Redesigning an antibody Fv against a DUF3606 domain-containing protein

The target is a DUF3606 domain-containing protein from Xanthomonadaceae, and its residues are numbered along this sequence: MSRRNPGPEPTPPDTEPVSENVDSRGRPRDPERVDVNDEWELRYWARELGLTEDQLRTAVRELGDLVTRLRQYTPPH
The starting binder is an antibody Fv, with VH and VL each numbered straight through from their first residue: VH: QVQLVESGGGVVQPGRSLRLSCAASGFTFSDYIMHWIRQSPGKGLEWVAIIGIGGSIKYYADSVKGRFTISRDNSKNTLYLQMNSLRAEDTAVYYCAKDYNEYGRSESGLDVWGQGTTVTVSS VL: DIQMTQSPSTLSTSVGDRVTITCRASQSIESSLAWYQQKPGKAPKLLIYKASSLESGVPSRFSGSGSGTEFTLTISSLQPDDFATYYCQQEALGSTFGQGTKLEIK

The two are predicted to dock like this:
Amino acid sequence: MSRRNPGPEPTPPDTEPVSENVDSRGRPRDPERVDVNDEWELRYWARELGLTEDQLRTAVRELGDLVTRLRQYTPPH
Amino acid sequence: QVQLVESGGGVVQPGRSLRLSCAASGFTFSDYIMHWIRQSPGKGLEWVAIIGIGGSIKYYADSVKGRFTISRDNSKNTLYLQMNSLRAEDTAVYYCAKDYNEYGRSESGLDVWGQGTTVTVSS
Amino acid sequence: DIQMTQSPSTLSTSVGDRVTITCRASQSIESSLAWYQQKPGKAPKLLIYKASSLESGVPSRFSGSGSGTEFTLTISSLQPDDFATYYCQQEALGSTFGQGTKLEIK
């Protein structure tokens, strides 16, 4: 078995999730980190944080993926 | 062995400038977010600035915004702090510090610090 | 800016005691809290990151807990090497440190 059975198990779907990173309530499975390589998470977090998807990719590349740090990011105009 | 070494501190008059350097070794410098922190007897530890891995995203404490500039040269494994318009309250030991990384992720925390370089601003 | 308030400012204690240091944030920082130990003339040393994760090489008598606005560093049985100053830090983009807690020999 891989290192992780894991980590988190998928939640039972009320609806079929569009991403394995989505819980049964339509929220990210890991609410503390952004996965910009998952298109659903990219769209979700861009919207949640008030960024474009490209701005969010840049912020994660430069500052890492922690939501608490990204909440304070203000892109240049 | 992971190491950070600050340099460039000294005694200067108010209104003058200094440039601090932080030489990094023993890790892939370009993969890590870097910070400057300072410490004075009257104010304890004070975060000064953060710079992203590529060097384009920078944030500063309000007390230094507009006067200090953080930068990095990833080809030289060196972090910089340009300090302009120095004031007496900038007197401190200045540390550079490496952001924590576990399995390629920042975990928030400063796991490696330099020994510090002392800046004294007095007339 | 998020203000970080530590208590107590100074704690007199004895080897073998259980020690608790508290840090409060002026607004929620979720789990983005680190604890540091500093001895005179030395740089701070990371003890705890992400509120409760123990840094490698730190003795297991140290533990961190809390989330949101209230956080605790605990030393389960104080050793002579543990007399130092302790700082908390919130690690958002605009980071701030607590004012420190000096742990002294009673």
Every structure and every change in binding described here comes from a structure prediction model's scoring of each variant; nothing was measured in a laboratory.

1. In CDR-L3, VL Leu93 nestles against target Leu63, Arg69, Gln72 and Tyr73, while its backbone hydrogen-bonds to Gln72. Its neighbour Ala92 only grazes Thr68, Arg69 and Gln72. Is A92P + L93F tolerated without loss of affinity? No, predicted affinity is lost, and the starting design remains the template. Pro92 now presses against Thr68 and Arg69, but Phe93 keeps only Gln72, and VL Glu30 lets go of Thr68. The bulkier ring may suit this spot less well than leucine, though the pair can't be separated.

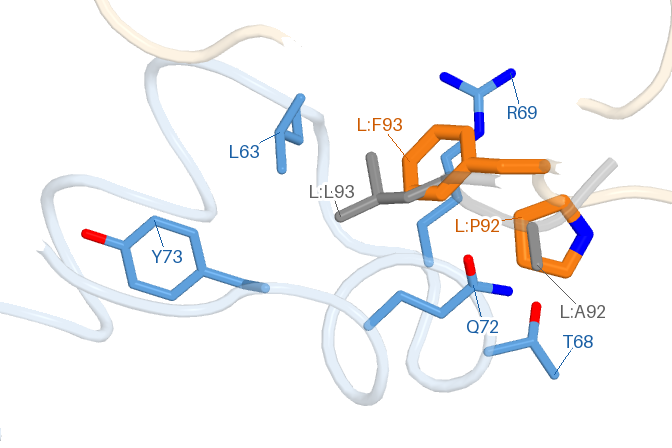
VL L93F and A92P near target Leu63, Thr68, Arg69, Gln72 and Tyr73, with old side chains gray, new ones orange and the target blue. Throughout, dashed lines are the polar contacts of just the one model drawn; the text follows the consensus of the predictions, so the two can differ.

2. VH Gly52, in CDR-H2, has no side chain and lies lightly against target Glu62 and Leu63. Would G52N disrupt binding to the target? Yes, binding is predicted to be badly disrupted, and the template is unchanged. The model finds no placement for Asn52 that can be trusted, so there are no new contacts to read. A likely reason is size: any side chain here needs room that glycine leaves free.

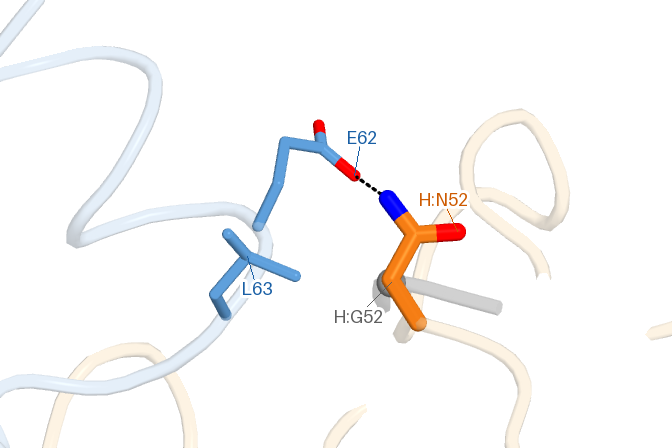
VH G52N beside target Glu62 and Leu63.

3. In CDR-H3, the backbone of VH Ser106 hydrogen-bonds to target Arg33. Does S106A leave the binding affinity of the binder intact? No, predicted affinity drops, and the template stands. Ala106 keeps that backbone bond and even gains contact with Leu66, while VH Ile57 reaches Ala59 and VH Tyr59 reaches Gln72. On the other side, VL Glu30 and Ser32 lose their hold on Thr68. Losing the serine hydroxyl may matter, but the contacts at this position don't explain the drop.

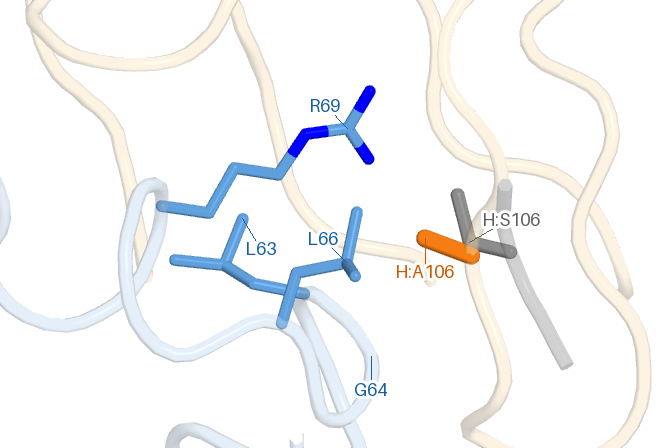
VH S106A with target Leu63, Gly64, Leu66 and Arg69.

4. The backbone of VH Gly55 (CDR-H2) hydrogen-bonds to target Glu62. VH Arg105 (CDR-H3) forms a salt bridge with Asp65 and lies along Arg33, despite their matching charges. Quick question: does G55Y + R105G make the binder bind the target better? No, it is predicted to bind worse, so the template carries on. Tyr55 only brushes Glu62, Gly105 only brushes Arg33, and VH Glu107 loses its salt bridge with Arg33. The loss of charge pairing is a plausible cause, but either substitution could be responsible.

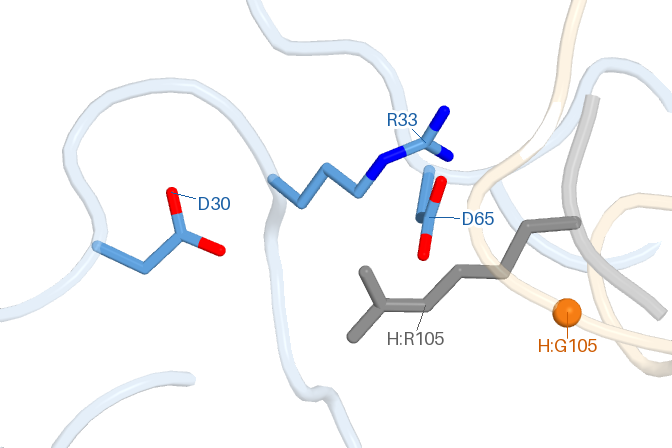
VH R105G near target Asp30, Arg33 and Asp65.

5. Gly55 comes up again, this time with VH Tyr59, whose side chain hydrogen-bonds to the backbone of target Gln72 and Thr74. Hypothetically, would G55W + Y59R make this binder worse at binding the target or better? Worse, by prediction, and the template is kept. Arg59 rests on Tyr73 and still bonds to the Thr74 backbone, but Trp55 merely skims Glu62. The backbone bonds from VH Gly54 to Glu62 and from VH Ser106 to Arg33 are gone too. A large ring at position 55 may unsettle the loop, as it might have in the previous trial, but the joint change leaves this open.

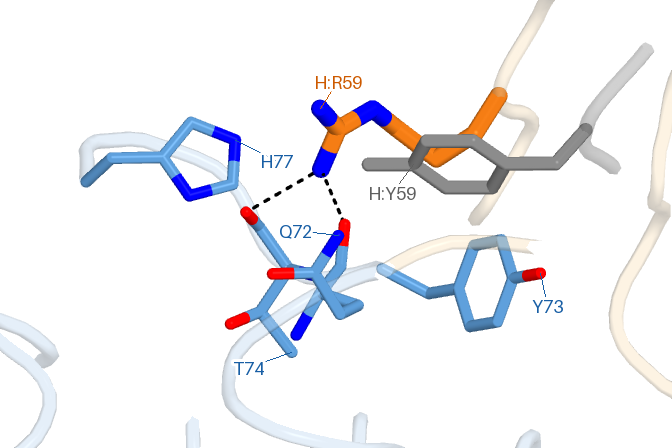
VH Y59R with target Gln72, Tyr73, Thr74 and His77.

6. VH Arg105, with its salt bridge to target Asp65, and VL Leu93, with its broad contact around Leu63 and Gln72, now change together. Is R105Y + L93T tolerated without loss of affinity? Yes, tolerated, with predicted affinity about the same; with no gain, the template does not change. The whole binder shifts on the target. Tyr105 and Thr93 touch it only lightly, while VH Trp47 and Ile50 settle against Tyr73 and VH Ile53 moves from Arg61 onto Glu62. These new nonpolar contacts may offset what is lost.

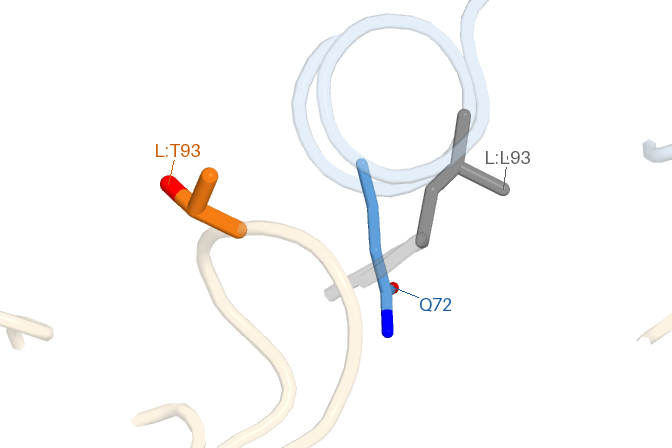
VL L93T at target Gln72, with the old binder laid onto the new pose.

7. VH Ile33, in CDR-H1, sits against target Leu63, and VH Ser108, in CDR-H3, lightly touches Leu66. Would I33Y + S108T disrupt binding to the target? Yes, binding is predicted to be severely disrupted, and the template holds. Neither new residue gets a reliable placement, so the contacts can't explain the result. Tyrosine is larger and more polar than isoleucine, which could be a poor match for a spot beside a leucine, but the threonine can't be ruled out.

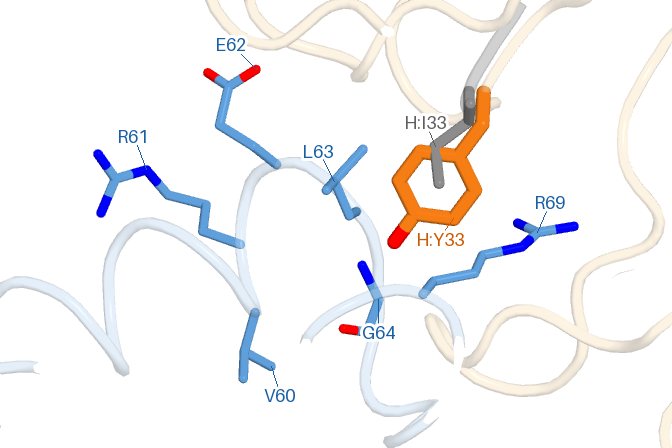
VH I33Y among target Val60, Arg61, Glu62, Leu63, Gly64 and Arg69.

8. VH Ser56 (CDR-H2) hydrogen-bonds to target Glu62 through its side chain, and VL Glu30 (CDR-L1) lies against Thr68. Does S56I + E30D leave the binding affinity of the binder intact? No, predicted affinity actually increases, and this pair becomes the new template. Ile56 rests on Glu62 and bonds to it through its backbone, and VH Ile57 reaches Ala59. Asp30 touches Thr68 and also Glu32, whose negative charge it shares. That repulsion should not help, so added nonpolar contact at position 56 is a likelier source of the gain, although the two changes are not separated.

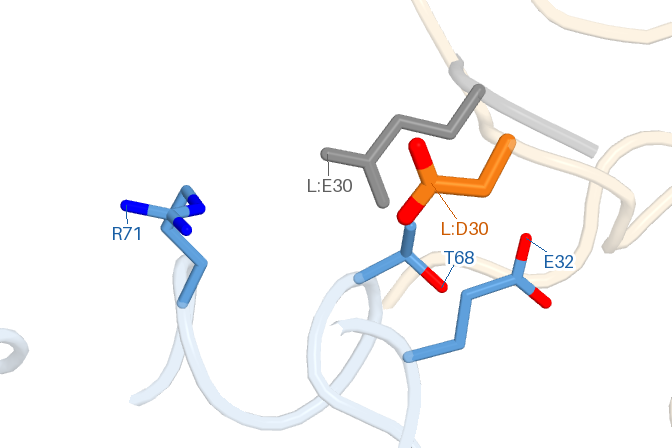
VL E30D near target Glu32, Thr68 and Arg71.

9. VL Gly94, in CDR-L3, offers only its backbone, which hydrogen-bonds to target Gln72. Quick question: does G94Y make the binder bind the target better? Yes, predicted binding goes up, and Tyr94 joins the template. The backbone bond survives and the new side chain lies against Gln72. VL Ser31 also gains a backbone bond to Glu32, while VH Ile56 loses its contacts with Glu62. Since this substitution is alone, the gain belongs to it, probably because an aromatic ring adds contact where glycine had none to give.

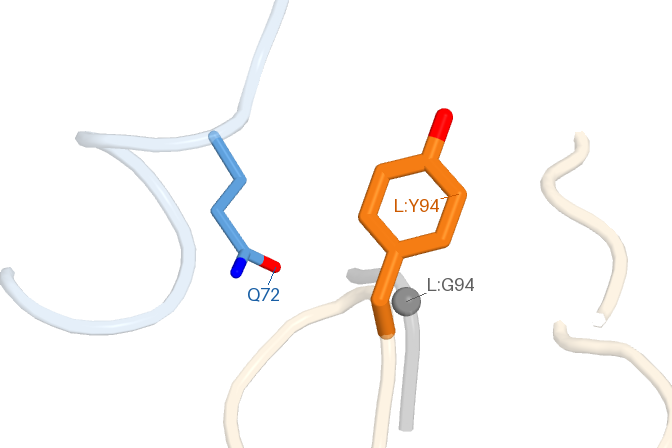
VL G94Y at target Gln72.

10. VH Ile50, at the start of CDR-H2, just touches target Arg69. Hypothetically, would I50Q make this binder worse at binding the target or better? Worse, and by a wide predicted margin, so the template is retained. Gln50 lightly meets Leu63 and Gln72 instead. VH Ile56 and Ile57 gain bonds to Glu62, but the VH Tyr59 side chain loses the Thr74 backbone and VL Asp30 leaves Glu32. Glutamine is longer and more polar than isoleucine, which may be more than this position accepts.

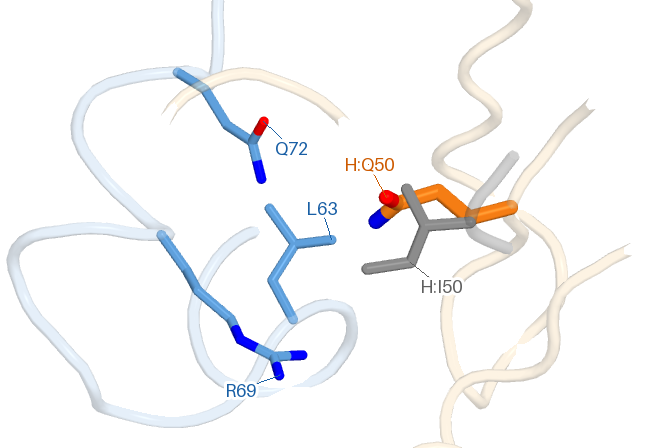
VH I50Q near target Leu63, Arg69 and Gln72.

11. VH Asn101 (CDR-H3) grazes target Leu63 and Gly64, and VL Leu93 still holds Leu63, Arg69, Gln72 and Tyr73. Is N101L + L93W tolerated without loss of affinity? No, a large share of the predicted affinity is lost, and the template stays put. Leu101 has no lasting contact with the target. Trp93 turns to Arg71 and Gln72, giving up Leu63, Tyr73 and the backbone bond to Gln72. Tryptophan's bulk may be the trouble, in line with the earlier phenylalanine, but both came with a partner.

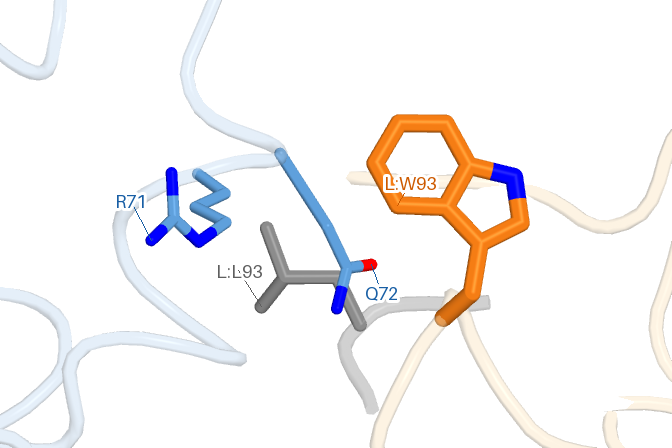
VL L93W by target Arg71 and Gln72, with the old binder laid onto the new pose.

12. VH Gly54 (CDR-H2) hydrogen-bonds to target Glu62 through its backbone, and the VH Tyr59 side chain bonds to the backbone of Thr74. Would G54D + Y59T disrupt binding to the target? No, it is predicted to enhance binding, and both substitutions enter the template. Asp54 keeps the backbone bond and adds a salt bridge to Arg61, though it also sits near the like-charged Glu62. Thr59 makes no lasting contact. VL gives up some bonds and contacts, including the backbone bond from Glu91 to Arg69. The new charge pairing is the likeliest help, but the pair was not split.

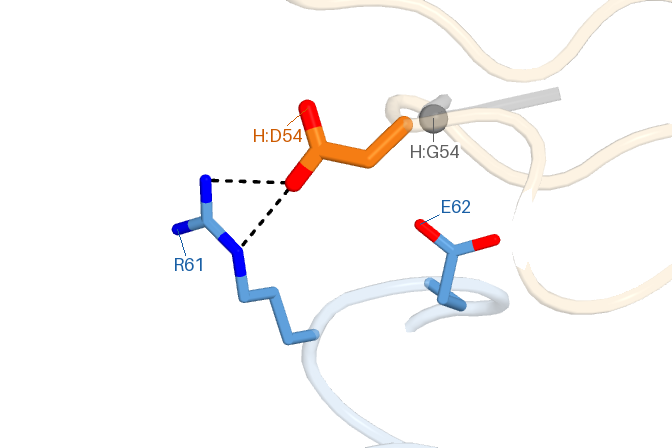
VH G54D between target Arg61 and Glu62.

13. VH Ile56 now lies against target Glu62 and bonds to it through its backbone. Does I56S, a return to the original residue, leave the binding affinity of the binder intact? Yes, predicted affinity is about the same, and the template keeps Ile56. Ser56 retains the backbone bond and adds one from its side chain to Glu62, while VH Asp54 leans on Glu62 as well. In this context, a polar bond and a nonpolar contact seem to be worth about the same.

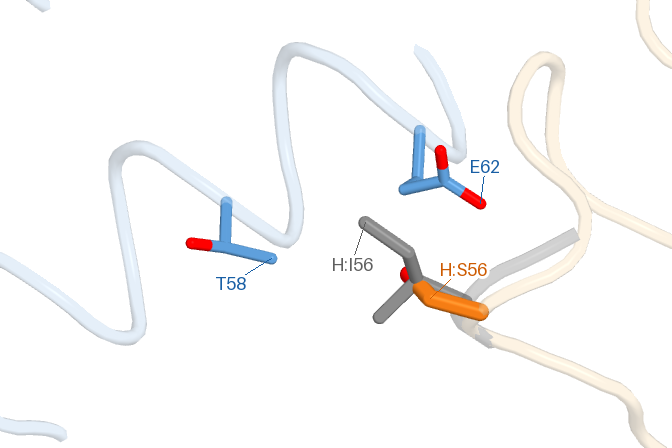
VH I56S with target Thr58 and Glu62.

14. VH Gly52 still lies lightly by target Glu62 and Leu63, and VL Ser31 (CDR-L1) just touches Glu32. Quick question: does G52M + S31G make the binder bind the target better? No, it is predicted to bind far worse, and the template is untouched. Again the model gives no dependable placement, so no contacts can be compared. Methionine, like asparagine before it, puts a side chain where glycine has none. Crowding would fit both results, though here Gly31 may contribute.

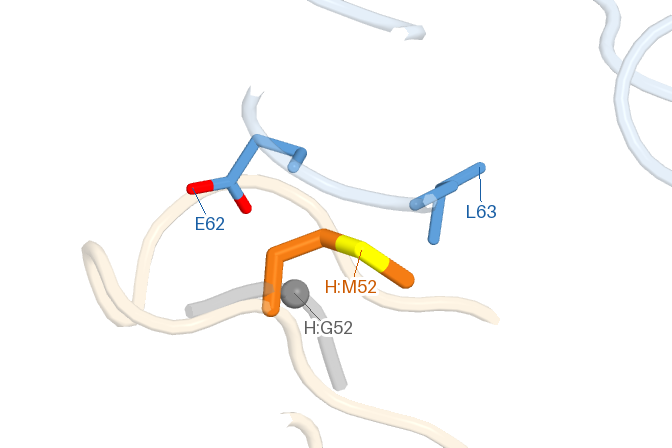
VH G52M near target Glu62 and Leu63, with the variant laid onto the earlier design's pose.

15. VL Ala92 now rests on target Gln72, next to Leu93 with its contacts from Leu63 to Tyr73. Hypothetically, would A92S + L93P make this binder worse at binding the target or better? Much worse, according to the prediction, so the template is not replaced. Ser92 moves to Thr68 and Pro93 to Arg71, leaving Leu63 and Tyr73 behind. VH Ile33 also leaves Glu62. Proline is rigid and smaller than leucine, so it may be unable to cover the same ground, but the serine shares the blame.

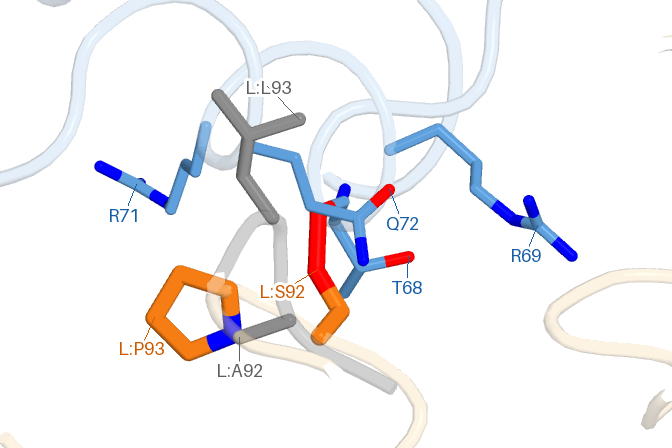
VL L93P and A92S around target Thr68, Arg69, Arg71 and Gln72, with the old binder laid onto the new pose.

16. VH Ile33 lies against target Glu62 and Leu63, and VL Ile29 (CDR-L1) brushes Thr68. Is I33G + I29L tolerated without loss of affinity? No, predicted affinity is lost, and the template survives. Neither Gly33 nor Leu29 keeps a lasting contact, VH Ile50 parts from Arg69 and VL Asp30 from Thr68. Glycine has no side chain to set against Leu63, which probably accounts for part of the loss, with Leu29 as a possible contributor.

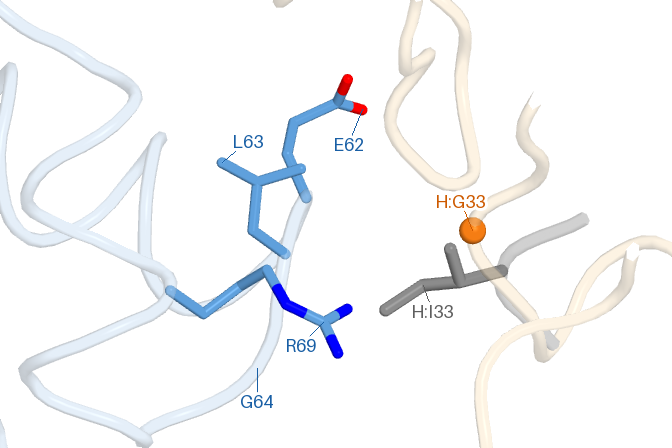
VH I33G with target Glu62, Leu63, Gly64 and Arg69.

17. VH Ile50 now sits firmly against target Arg69, and VL Ala92 against Gln72. Would I50F + A92W disrupt binding to the target? Yes, binding is predicted to be heavily disrupted, and the template is kept as is. Phe50 shifts to Leu63, and Trp92 stays on Gln72. Elsewhere VH Ile33 leaves Glu62 and the backbone of VH Ser106 loses Asp65. Both newcomers are much bulkier than what they replace, so crowding is a fair guess, with no way to say which one matters more.

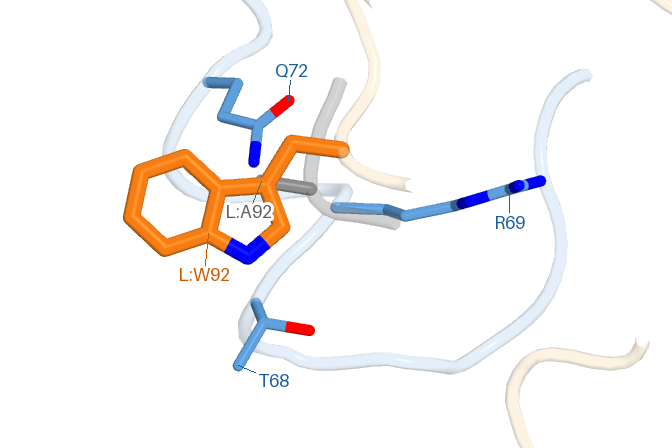
VL A92W near target Thr68, Arg69 and Gln72.

18. VL Ala92 is tried once more by itself, starting from its contact with target Gln72. Does A92D leave the binding affinity of the binder intact? No, predicted affinity drops sharply, and the template remains. Asp92 only skims Thr68 and Arg71, while VH Ile33 again loses Glu62 and VH Ser106 its backbone bond to Asp65. A negative charge near an arginine would normally be welcome, so the local contacts don't explain the fall. The larger, charged side chain may simply not suit this position.

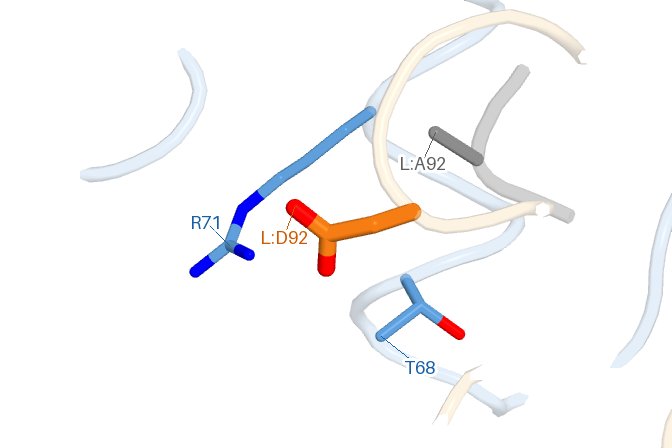
VL A92D by target Thr68 and Arg71, with the old binder laid onto the new pose.

The best design overall is the template that emerged from trial 12, carrying VH G54D + S56I + Y59T and VL E30D + G94Y, with a predicted affinity far above that of the starting binder: VH: QVQLVESGGGVVQPGRSLRLSCAASGFTFSDYIMHWIRQSPGKGLEWVAIIGIDGIIKTYADSVKGRFTISRDNSKNTLYLQMNSLRAEDTAVYYCAKDYNEYGRSESGLDVWGQGTTVTVSS VL: DIQMTQSPSTLSTSVGDRVTITCRASQSIDSSLAWYQQKPGKAPKLLIYKASSLESGVPSRFSGSGSGTEFTLTISSLQPDDFATYYCQQEALYSTFGQGTKLEIK

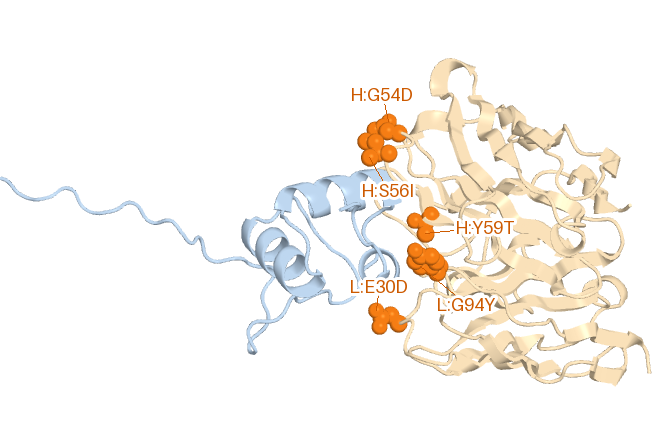
The whole final complex, with the target pale blue, the binder pale orange and the side chains that differ from the start shown as orange spheres.

What does this target want from a binder? Around Leu63, the predictions favor a mid-sized, nonpolar side chain at VH 33; tyrosine and glycine both fared worse, each with a partner. Isoleucine is also favored at VH 50, where glutamine alone was very costly. VH 52 is best left as glycine, and bulky rings at VH 55 are best avoided, though the latter were never tested alone.

Arg61 and Glu62 anchor CDR-H2. An aspartate at VH 54 can pair with Arg61, while VH 56 accepts isoleucine or serine equally well. VH 59 doesn't seem to need its tyrosine. In CDR-H3, acidic Asp99 and Glu107 face Arg69 and Arg33 in the final model, a sensible match of charges that was not tested directly. Serine is favored at VH 106, while the evidence on Arg105 is mixed.

On the VL side, Gln72 rewards an aromatic tyrosine at position 94, the clearest single gain. Position 92 should stay small and uncharged, as alanine is. Leucine is the safest choice at 93: phenylalanine, tryptophan and proline all came with losses, though threonine was tolerated alongside a change in VH. Aspartate at VL 30 belongs to an improved pair, but its own share is unknown.